Mutations in an antibody Fv against a DUF86 domain-containing protein

The target is a DUF86 domain-containing protein from Euryarchaeota, or possibly one domain of it. The site is a mostly helical surface with many charged side chains.

Target sequence: MIHTHPIRSEKIRFLLSEIDLSLSIIQDNLPVTDDYDEFINLGLLKDGLYKRLEYILQSIFDICAILNRDLKLGVPMNDDDIIGNLVKSGYLDPEMGELLKDMKGLRNILVHQYGKINDVLVFDVLKTQLNDISAISEHLNRIISTNHS

Starting Fv: VH: EVQLQESGPSLVKPSQTLSLTCSVTGDSITSESWSWIRKFPGNKLEYMGYIDRKGFTDYHPSLKSRISITRDTSKNQHYLQLSSVTTEDTATYYCANSKGEYWGEGTLVTVSA VL: DIVLTQSPATLSVTPGDSVSLSCRASQSVYHNLHWYQQKSHESPRLLIKYISNRVSGIPSRFSGSGSGTDFTLSINSVETEDFGMYFCQQSFEWPYTFGGGTKLEIK

Computed backbone of the complex, before any changes:
């Protein structure tokens, strides 16, 4: 390796640890069944699940932003540019890129609380997409390992 | 319910390739990341490597030149190959999901002339 | 590689005693420290994940604590089924590593 660009691996690894913990907490506290009524009656626990999901999504975007800067992929104007630069450069496949774009929309809903949150939509994401989020986290960790072990 | 079972030879000669199979029931191997871990005499555990949902692998640096983890999704199996074995590779070999929630029973492999 | 150092190597106790097992990491592993139990002729069993989160079905007498580089597994009122090996494991940095283990045995 003649020229390596330092990646802030310590910061990224910290965020990955936060994501891993948060995913574990969500998985342990999500109803085992597809019972939407059980989910909406979790009370403060439901609020906690929403906050953990928001934190996971923000942490992923923070990692992607760090990678954009440290790998010199260009100056992104927004989150879509952050994702797009990683896809163009081959660090994210297009499927992961599309998933992240959908998750940007979800994060915005969770952060802004415009009117009533669509609890059905969030429940569906929690029940069906956590494995995909975990796969993204694993892939980001692999980027760190191959560039700086 | 997810169940894992290791299979393969219990005795391998030095310089040969150790080949083990992990058979998974109760879940698709493409839904999780799967690991191989071994336990040496004296109770030392080593995390050998894993294969993720997309088929990417990572290996312990000390094994990288002689280890291969592969899978066959149609059989719902993943495989460990360890080439050029020595008596120092004598261990009980486990497959597990990478989260450590499900483990096979383990298979003792002895490397001896 | 992150080295996990467990102490003591062996604990000899009477059922009913309360014990603490130590795991020290050569560098911070943040939240990514887990505890396994392995009884004779059995596979490892995950007890505690992410320092303190007890896995479903694990008795409440098991608890984990610590931060950064220093971690503890506590067993309140050891029962006869608790004797065996205990390992800490980190999943913060590849390659993932295990501690050398603590053997919990009957006095």
């Amino acid at each position: 390796m003649i020229h390596t660009h330092p990646i802030r691996s310590e910061k990224i690894r910290f965020l990955l640890s936060e994501i891993d913990l948060s995913l574990s907490i969500i998985q342990d506290n999500l109803p085992v069944t597809d019972d939407y009524d059980e989910f909406i009656n979790l009370g403060l626990l439901k609020d906690g699940l929403y906050k953990r999901l928001e934190y996971i999504l923000q942490s992923i975007f923070d990692i992607c932003a760090i990678l954009n800067r440290d790998l010199k992929l260009g100056v992104p104007m927004n989150d879509d540019d952050i994702i797009g630069n990683l896809v163009k450069s081959g660090y994210l496949d297009p499927e992961m890129g599309e998933l992240l774009k959908d998750m940007k929309g979800l994060r915005n809903i969770l952060v802004h609380q415009y009117g009533k949150i669509n609890d059905v939509l969030v429940f569906d994401v929690l029940k069906t997409q956590l494995n995909d989020i975990s796969a993204i986290s694993e892939h980001l960790n692999r980027i760190i390992s191959t560039n700086h072990s | 319910e997810v169940q894992l079972q290791e299979s393969g030879p219990s005795l391998v000669k030095p310089s040969q390739t150790l080949s083990l199979t992990c058979s998974v029931t109760g879940d698709s191997i493409t839904s999780e990341s799967w690991s191989w871990i071994r336990k040496f005499p004296g109770n030392k555990l080593e995390y050998m490597g894993y294969i993720d949902r997309k088929g990417f692998t990572d290996y312990h640096p000390s094994l990288k030149s002689r280890i291969s983890i592969t899978r066959d999704t149609s059989k719902n199996q993943h495989y460990l190959q360890l080439s050029s074995v020595t008596t120092e590779d004598t261990a009980t070999y486990y497959c597990a999901n990478s989260k450590g929630e499900y483990w096979g029973e383990g298979t003792l492999v002895t490397v001896s002339a | 590689d992150i080295v996990l150092t467990q102490s003591p190597a062996t604990l000899s106790v009477t059922p009913g005693d309360s014990v603490s097992l130590s795991c020290r990491a050569s560098q911070s592993v943040y939240h990514n420290l887990h505890w396994y139990q392995q009884k004779s002729h059995e596979s490892p069993r995950l007890l505690i994940k992410y320092i303190s989160n007890r896995v479903s079905g694990i008795p409440s007498r098991f608890s984990g604590s610590g931060s950064g580089t220093d971690f503890t597994l506590s067993i309140n009122s050891v029962e006869t089924e608790d004797f065996g090996m205990y390992f800490c494991q980190q999943s913060f940095e590849w390659p993932y590593t295990f501690g050398g283990g603590t053997k919990l045995e009957i006095k």

All structures and binding outcomes here are computer predictions, not measurements. The prefixes H: and L: mark the antibody's heavy and light chains, and target residues have no prefix. Numbering is sequential along each chain.

Mutant 1 has phenylalanine in place of L:Tyr96, a CDR-L3 residue that only grazes Asn141. The mutation neither helps nor hurts predicted binding, and the starting design remains the baseline. The phenylalanine makes no lasting target contact, so the hydroxyl probably contributes little.

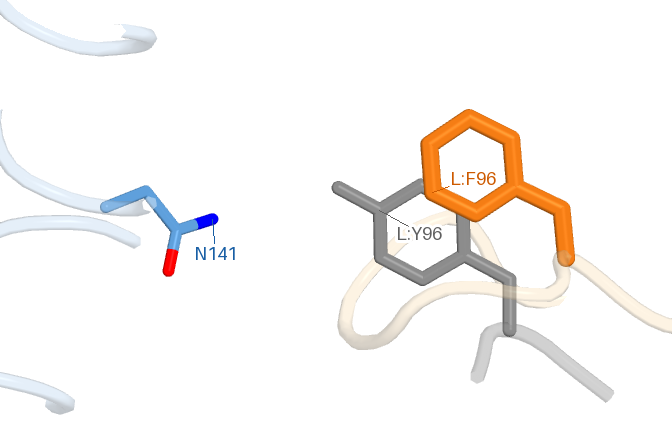
Phenylalanine in place of L:Tyr96 near Asn141, with the old side chain gray, the new one orange and the target blue. In every panel, a dashed line is a polar contact in that particular model; the text counts only contacts that most of the models share.

Mutant 2 has aspartate in place of L:Tyr50 and glutamate in place of L:Phe92. The tyrosine, in CDR-L2, lies against Asp20, Leu21 and Ser24, and the phenylalanine, in CDR-L3, against Arg13 and Ser17. As a result of these mutations, predicted affinity falls sharply, and the baseline stays. No reliable pose emerges. Losing both rings and putting a carboxylate near Asp20 are plausible costs, but they cannot be separated.

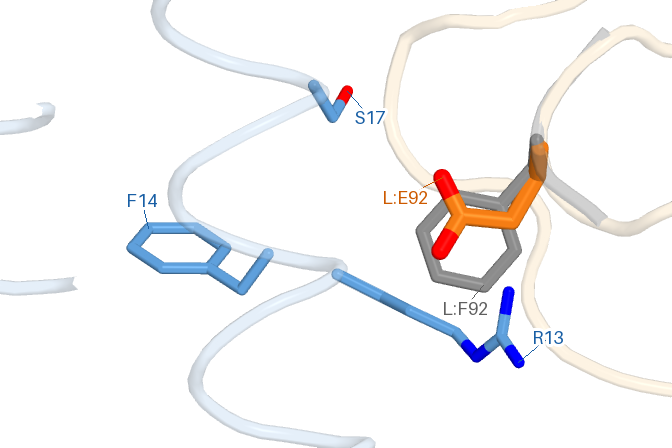
Glutamate in place of L:Phe92, overlaid on the baseline pose with Arg13, Phe14 and Ser17.

Mutant 3 has tryptophan in place of L:His31, a CDR-L1 residue that rests on Glu18 and Leu21 and hydrogen-bonds to Glu18 and, through its backbone, Ser17. With this mutation the Fv is expected to bind better, and it becomes the baseline. The indole spreads over Phe14, Ser17, Glu18 and Leu21, with a hydrogen bond to the Ser17 backbone. That broader packing probably outweighs losses elsewhere, including the salt bridge from H:Lys54 to Asp93.

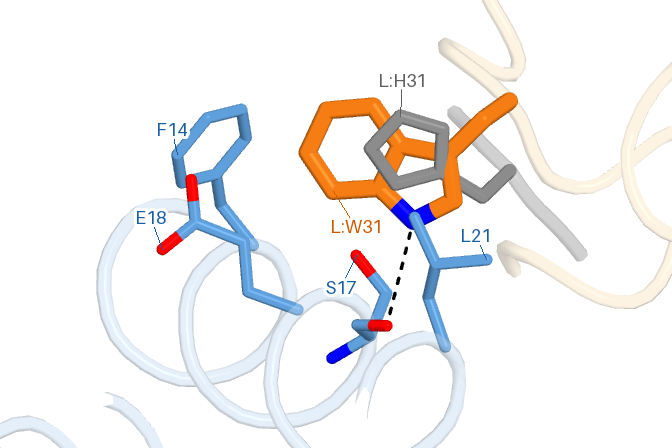
Tryptophan in place of L:His31, with Phe14, Ser17, Glu18 and Leu21.

Mutant 4 has asparagine in place of H:Ser33, glutamine in place of L:Tyr50 and tyrosine in place of L:Phe92. In the baseline, the CDR-H1 serine brushes Glu138, L:Tyr50 covers Leu21 and Ser24, and L:Phe92 meets Arg13. The combination badly hurts predicted binding and is dropped. With no dependable pose, contacts cannot explain the loss, though the same aromatic positions change as in mutant 2.

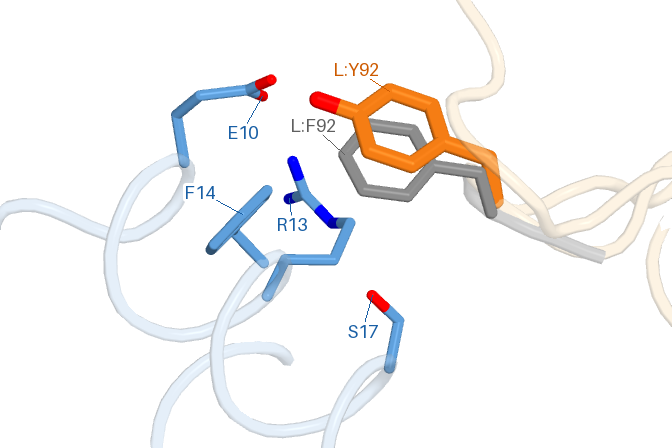
Tyrosine in place of L:Phe92, overlaid on the baseline pose with Glu10, Arg13, Phe14 and Ser17.

Mutant 5 has tyrosine in place of H:Ser33, beside Glu138, and methionine in place of L:Phe92, which leans on Arg13. Computed affinity decreases steeply as a result, and neither is kept. The Fv adopts a different pose, with the tyrosine against Met77, Asn78 and Asp79, hydrogen-bonded to Asp79, and the methionine on Lys72. Perhaps the ring cannot fit where the serine sits, although neither mutation is tested alone.

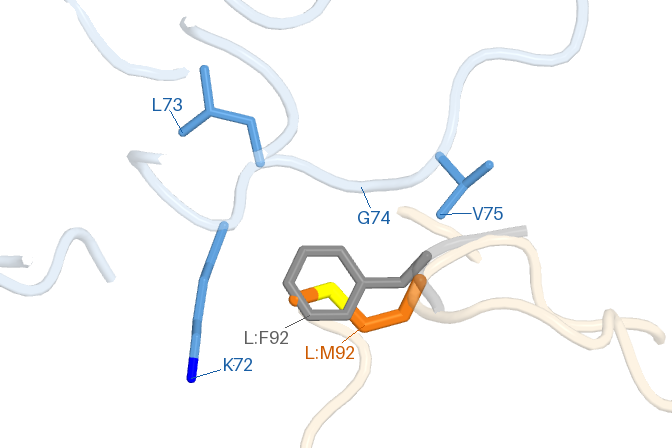
Methionine in place of L:Phe92, with the baseline overlaid on the new pose beside Lys72, Leu73, Gly74 and Val75.

Mutant 6 has leucine in place of L:Phe92 and tyrosine in place of L:Glu93. The phenylalanine rests on Arg13, which the glutamate scarcely reaches. If both mutations are made, the Fv is predicted to bind better, and both enter the baseline. The leucine sits against Arg13 and Ser17, its backbone hydrogen-bonding to Arg13 and Asn141. The tyrosine lies along Arg13 and hydrogen-bonds to Glu10. Elsewhere, H:Arg53 switches its salt bridge from Glu138 to Asp132. Packing around Arg13 may be worth more than a loosely placed opposite charge, but the credit belongs to the pair.

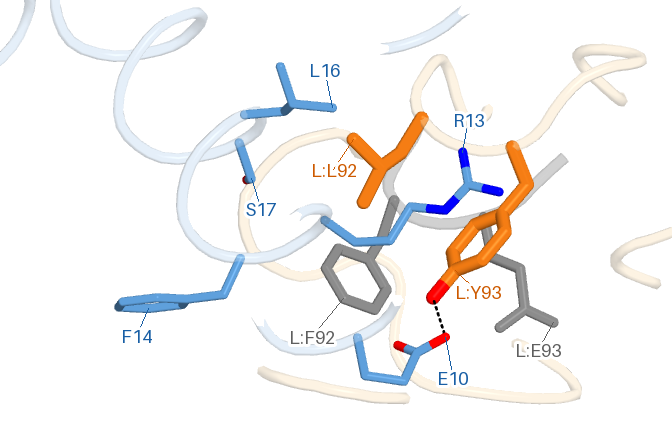
Leucine in place of L:Phe92 and tyrosine in place of L:Glu93, with Glu10, Arg13, Phe14, Leu16 and Ser17.

Mutant 7 has methionine in place of L:Tyr50, whose ring spans Asp20, Leu21 and Ser24. This mutation severely hurts modelled binding and is discarded. No convincing pose remains. Since nothing else changes, the tyrosine itself appears to matter, probably because a flexible hydrophobic chain cannot reproduce its flat, polar-tipped surface against the helix.

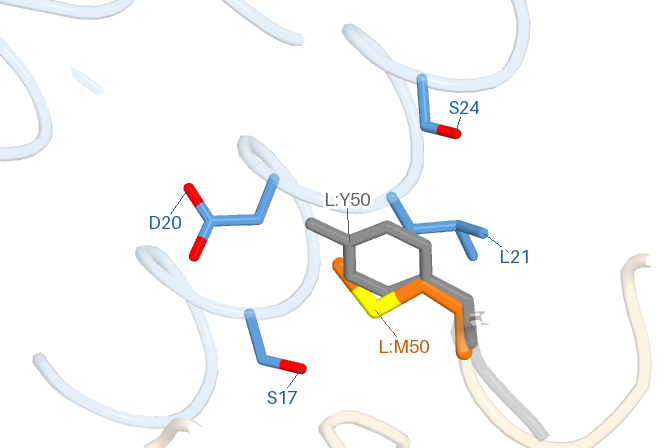
Methionine in place of L:Tyr50, overlaid on the baseline pose with Ser17, Asp20, Leu21 and Ser24.

Mutant 8 has tyrosine in place of H:Ser33, leucine in place of L:Tyr30 and asparagine in place of L:Tyr50. The serine grazes Glu138, and L:Tyr50 covers Asp20, Leu21 and Ser24. L:Tyr30, in CDR-L1, hydrogen-bonds to Glu10 and lies over Arg13, Phe14 and Ser17. With these mutations, predicted affinity drops far below the baseline, which stands. The Fv cannot be placed reliably. Removing L:Tyr50 could be enough to explain this, so the other mutations are hard to judge.

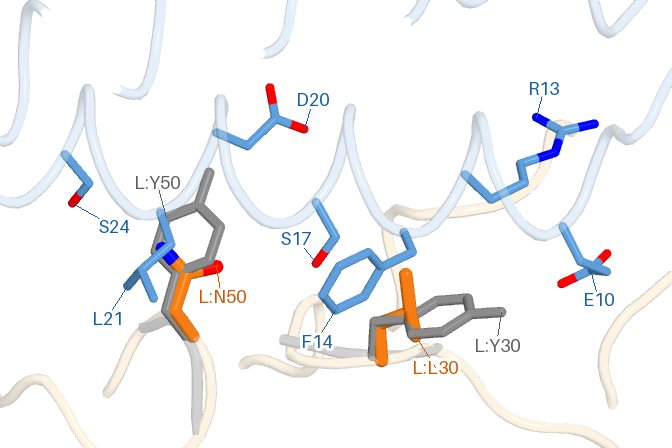
Leucine in place of L:Tyr30 and asparagine in place of L:Tyr50, overlaid on the baseline pose with Glu10, Arg13, Phe14, Asp20, Leu21 and Ser24.

Mutant 9 has asparagine in place of H:Ser98, histidine in place of L:Trp31 and phenylalanine in place of L:Leu33. The tryptophan contacts Ser17, Glu18 and Leu21, while the CDR-H3 serine and CDR-L1 leucine have no persistent target partner. With all three made, the Fv is expected to bind better, and this becomes the baseline. The restored histidine keeps the tryptophan's contacts, the asparagine just reaches Glu138, and the phenylalanine stays off the target. H:Ser33 gains a hydrogen bond to Glu138, and H:Lys54 regains Asp93. The benefit may come from loop positioning, and it does not show that histidine alone beats tryptophan.

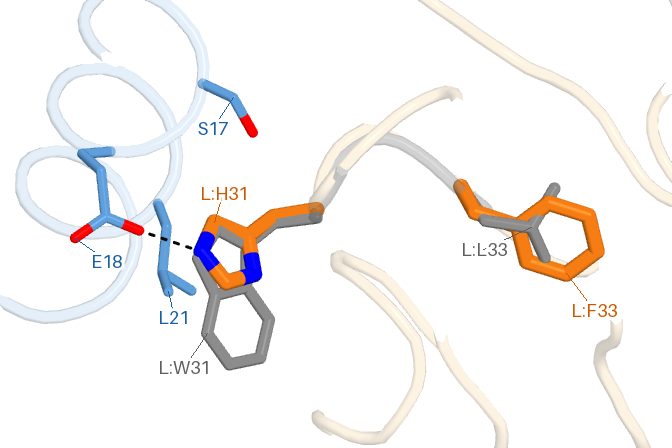
Histidine in place of L:Trp31 and phenylalanine in place of L:Leu33, with Ser17, Glu18 and Leu21.

Mutant 10 has leucine in place of L:His31, which engages Ser17, Glu18 and Leu21, and lysine in place of L:Tyr50, which covers Asp20, Leu21 and Ser24. The pair greatly hurts predicted binding and is set aside. There is no trustworthy pose to inspect. A leucine side chain cannot hydrogen-bond to Glu18, but the missing tyrosine may again suffice.

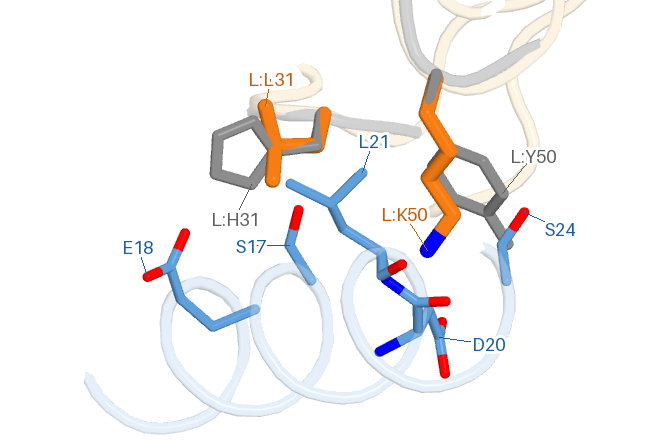
Leucine in place of L:His31 and lysine in place of L:Tyr50, overlaid on the baseline pose with Ser17, Glu18, Asp20, Leu21 and Ser24.

Mutant 11 has threonine in place of H:Asp58, a CDR-H2 salt-bridge partner of Arg142, and isoleucine in place of L:Leu92, which contacts Arg13 and Asn141. Computed affinity holds about level, and the baseline is unchanged. Isoleucine reproduces the leucine's contacts, while threonine only brushes Arg142. New contacts to Glu138 from H:Tyr50 and H:Asn98 may offset the lost bridge.

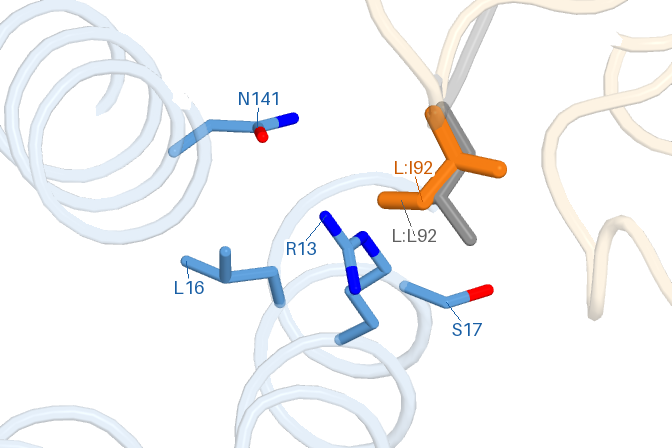
Isoleucine in place of L:Leu92, with Arg13, Leu16, Ser17 and Asn141.

Mutant 12 has tyrosine in place of H:Arg53, serine in place of H:Lys54 and glutamate in place of L:Tyr93. In CDR-H2, the arginine contacts Asn131 and pairs with Asp132, and the lysine pairs with Asp93 and Glu95. L:Tyr93 lies against Glu10 and Arg13. If these mutations are made, the Fv is predicted to bind worse, so none is kept. The new tyrosine hydrogen-bonds to the backbone of Asn131 and Asp132, and the glutamate forms a salt bridge with Arg13, but the serine finds no partner. Losing positive charge opposite this acidic patch is a likely cost, and losing the ring of L:Tyr93 may add to it.

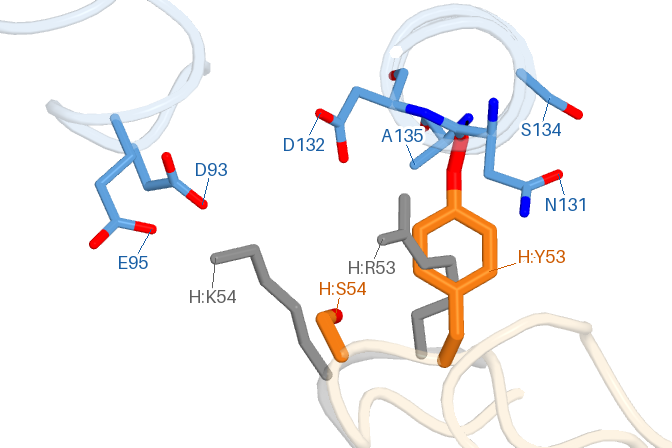
Tyrosine in place of H:Arg53 and serine in place of H:Lys54, with Asp93, Glu95, Asn131, Asp132 and Ala135.

Mutant 13 has asparagine in place of H:Lys99, lysine in place of L:Gln27 and histidine in place of L:Asn32. The CDR-H3 lysine hydrogen-bonds to the target's Gln27. In CDR-L1, L:Gln27 skims Glu10, and L:Asn32 hydrogen-bonds to Ser17 and Asp20. Together they hurt modelled binding severely, and the baseline stays. The new lysine pairs with Glu10, and the histidine keeps the bond to Asp20, but the hydrogen bonds from these positions to Ser17 and Gln27 disappear. H:Ser31 and H:Arg53 also let go of Asn131. These scattered losses may explain the drop, though no single mutation can be blamed.

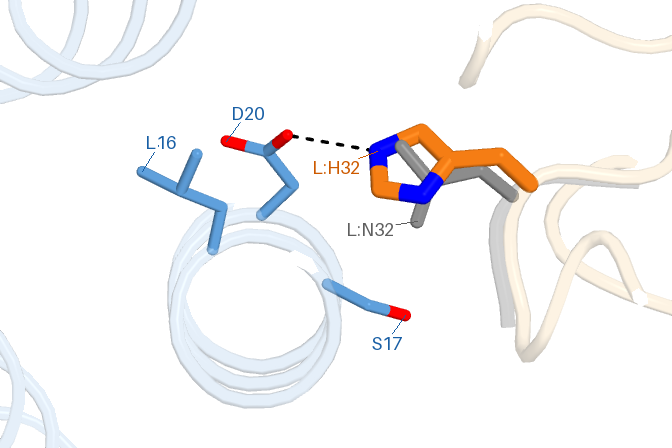
Histidine in place of L:Asn32, with Leu16, Ser17 and Asp20.

Mutant 14 has glutamine in place of L:His31, which sits against Ser17, Glu18 and Leu21. Predicted affinity is about the same after this mutation, and the histidine is retained. Glutamine still meets Ser17 and Leu21 and hydrogen-bonds to Glu18, suggesting that a ring is not essential here.

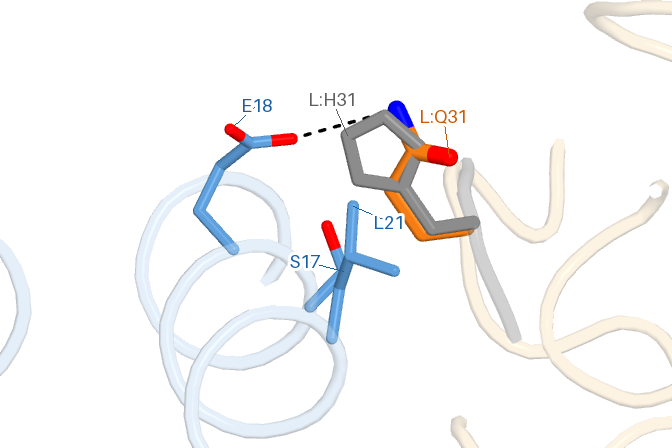
Glutamine in place of L:His31, with Ser17, Glu18 and Leu21.

The best design overall is mutant 9, predicted to bind far better than the start and with a confidently modelled interface. It differs from the start by H:Asn98, L:Phe33, L:Leu92 and L:Tyr93.

Final Fv: VH: EVQLQESGPSLVKPSQTLSLTCSVTGDSITSESWSWIRKFPGNKLEYMGYIDRKGFTDYHPSLKSRISITRDTSKNQHYLQLSSVTTEDTATYYCANNKGEYWGEGTLVTVSA VL: DIVLTQSPATLSVTPGDSVSLSCRASQSVYHNFHWYQQKSHESPRLLIKYISNRVSGIPSRFSGSGSGTDFTLSINSVETEDFGMYFCQQSLYWPYTFGGGTKLEIK

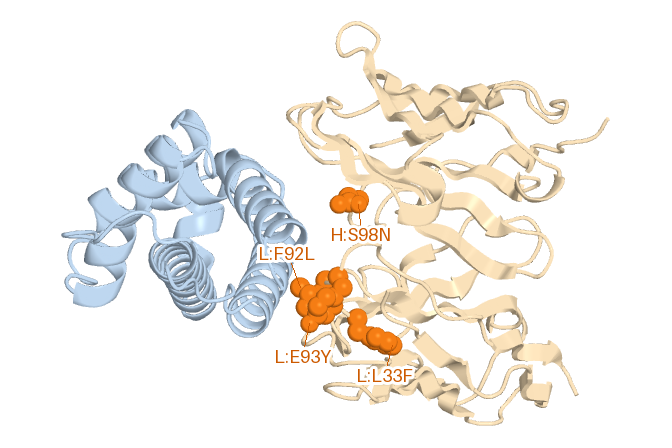
The whole final complex, with the target pale blue, the Fv pale orange and side chains that differ from the start as orange spheres.

The predictions favor a light chain laid along the helix from Glu10 to Asp28. The clearest preference is for L:Tyr50 over Asp20, Leu21 and Ser24, since every mutant lacking it loses a reliable pose. At L:31 they accept side chains that both pack and hydrogen-bond, namely histidine, tryptophan or glutamine. Around Arg13 they favor leucine or isoleucine at L:92 together with L:Tyr93. Packing by L:Tyr30, hydrogen bonds from L:Asn32 and a salt bridge from L:Lys49 to Asp28 complete this face, though none is tested alone.

On the heavy chain, the predictions favor complementary charge, with H:Arg53 facing Asp132, H:Lys54 facing Asp93 and Glu95, and H:Asp52 facing Arg142, while H:Asp58 appears replaceable. They also favor keeping H:Asn98 and L:Phe33 alongside L:His31, despite how little the first two touch the target. They argue most firmly against replacing L:Tyr50. More tentatively, because the evidence comes from combined mutations, they argue against enlarging H:Ser33, stripping the basic residues from CDR-H2, or disturbing the hydrogen bonds of L:Asn32 and H:Lys99.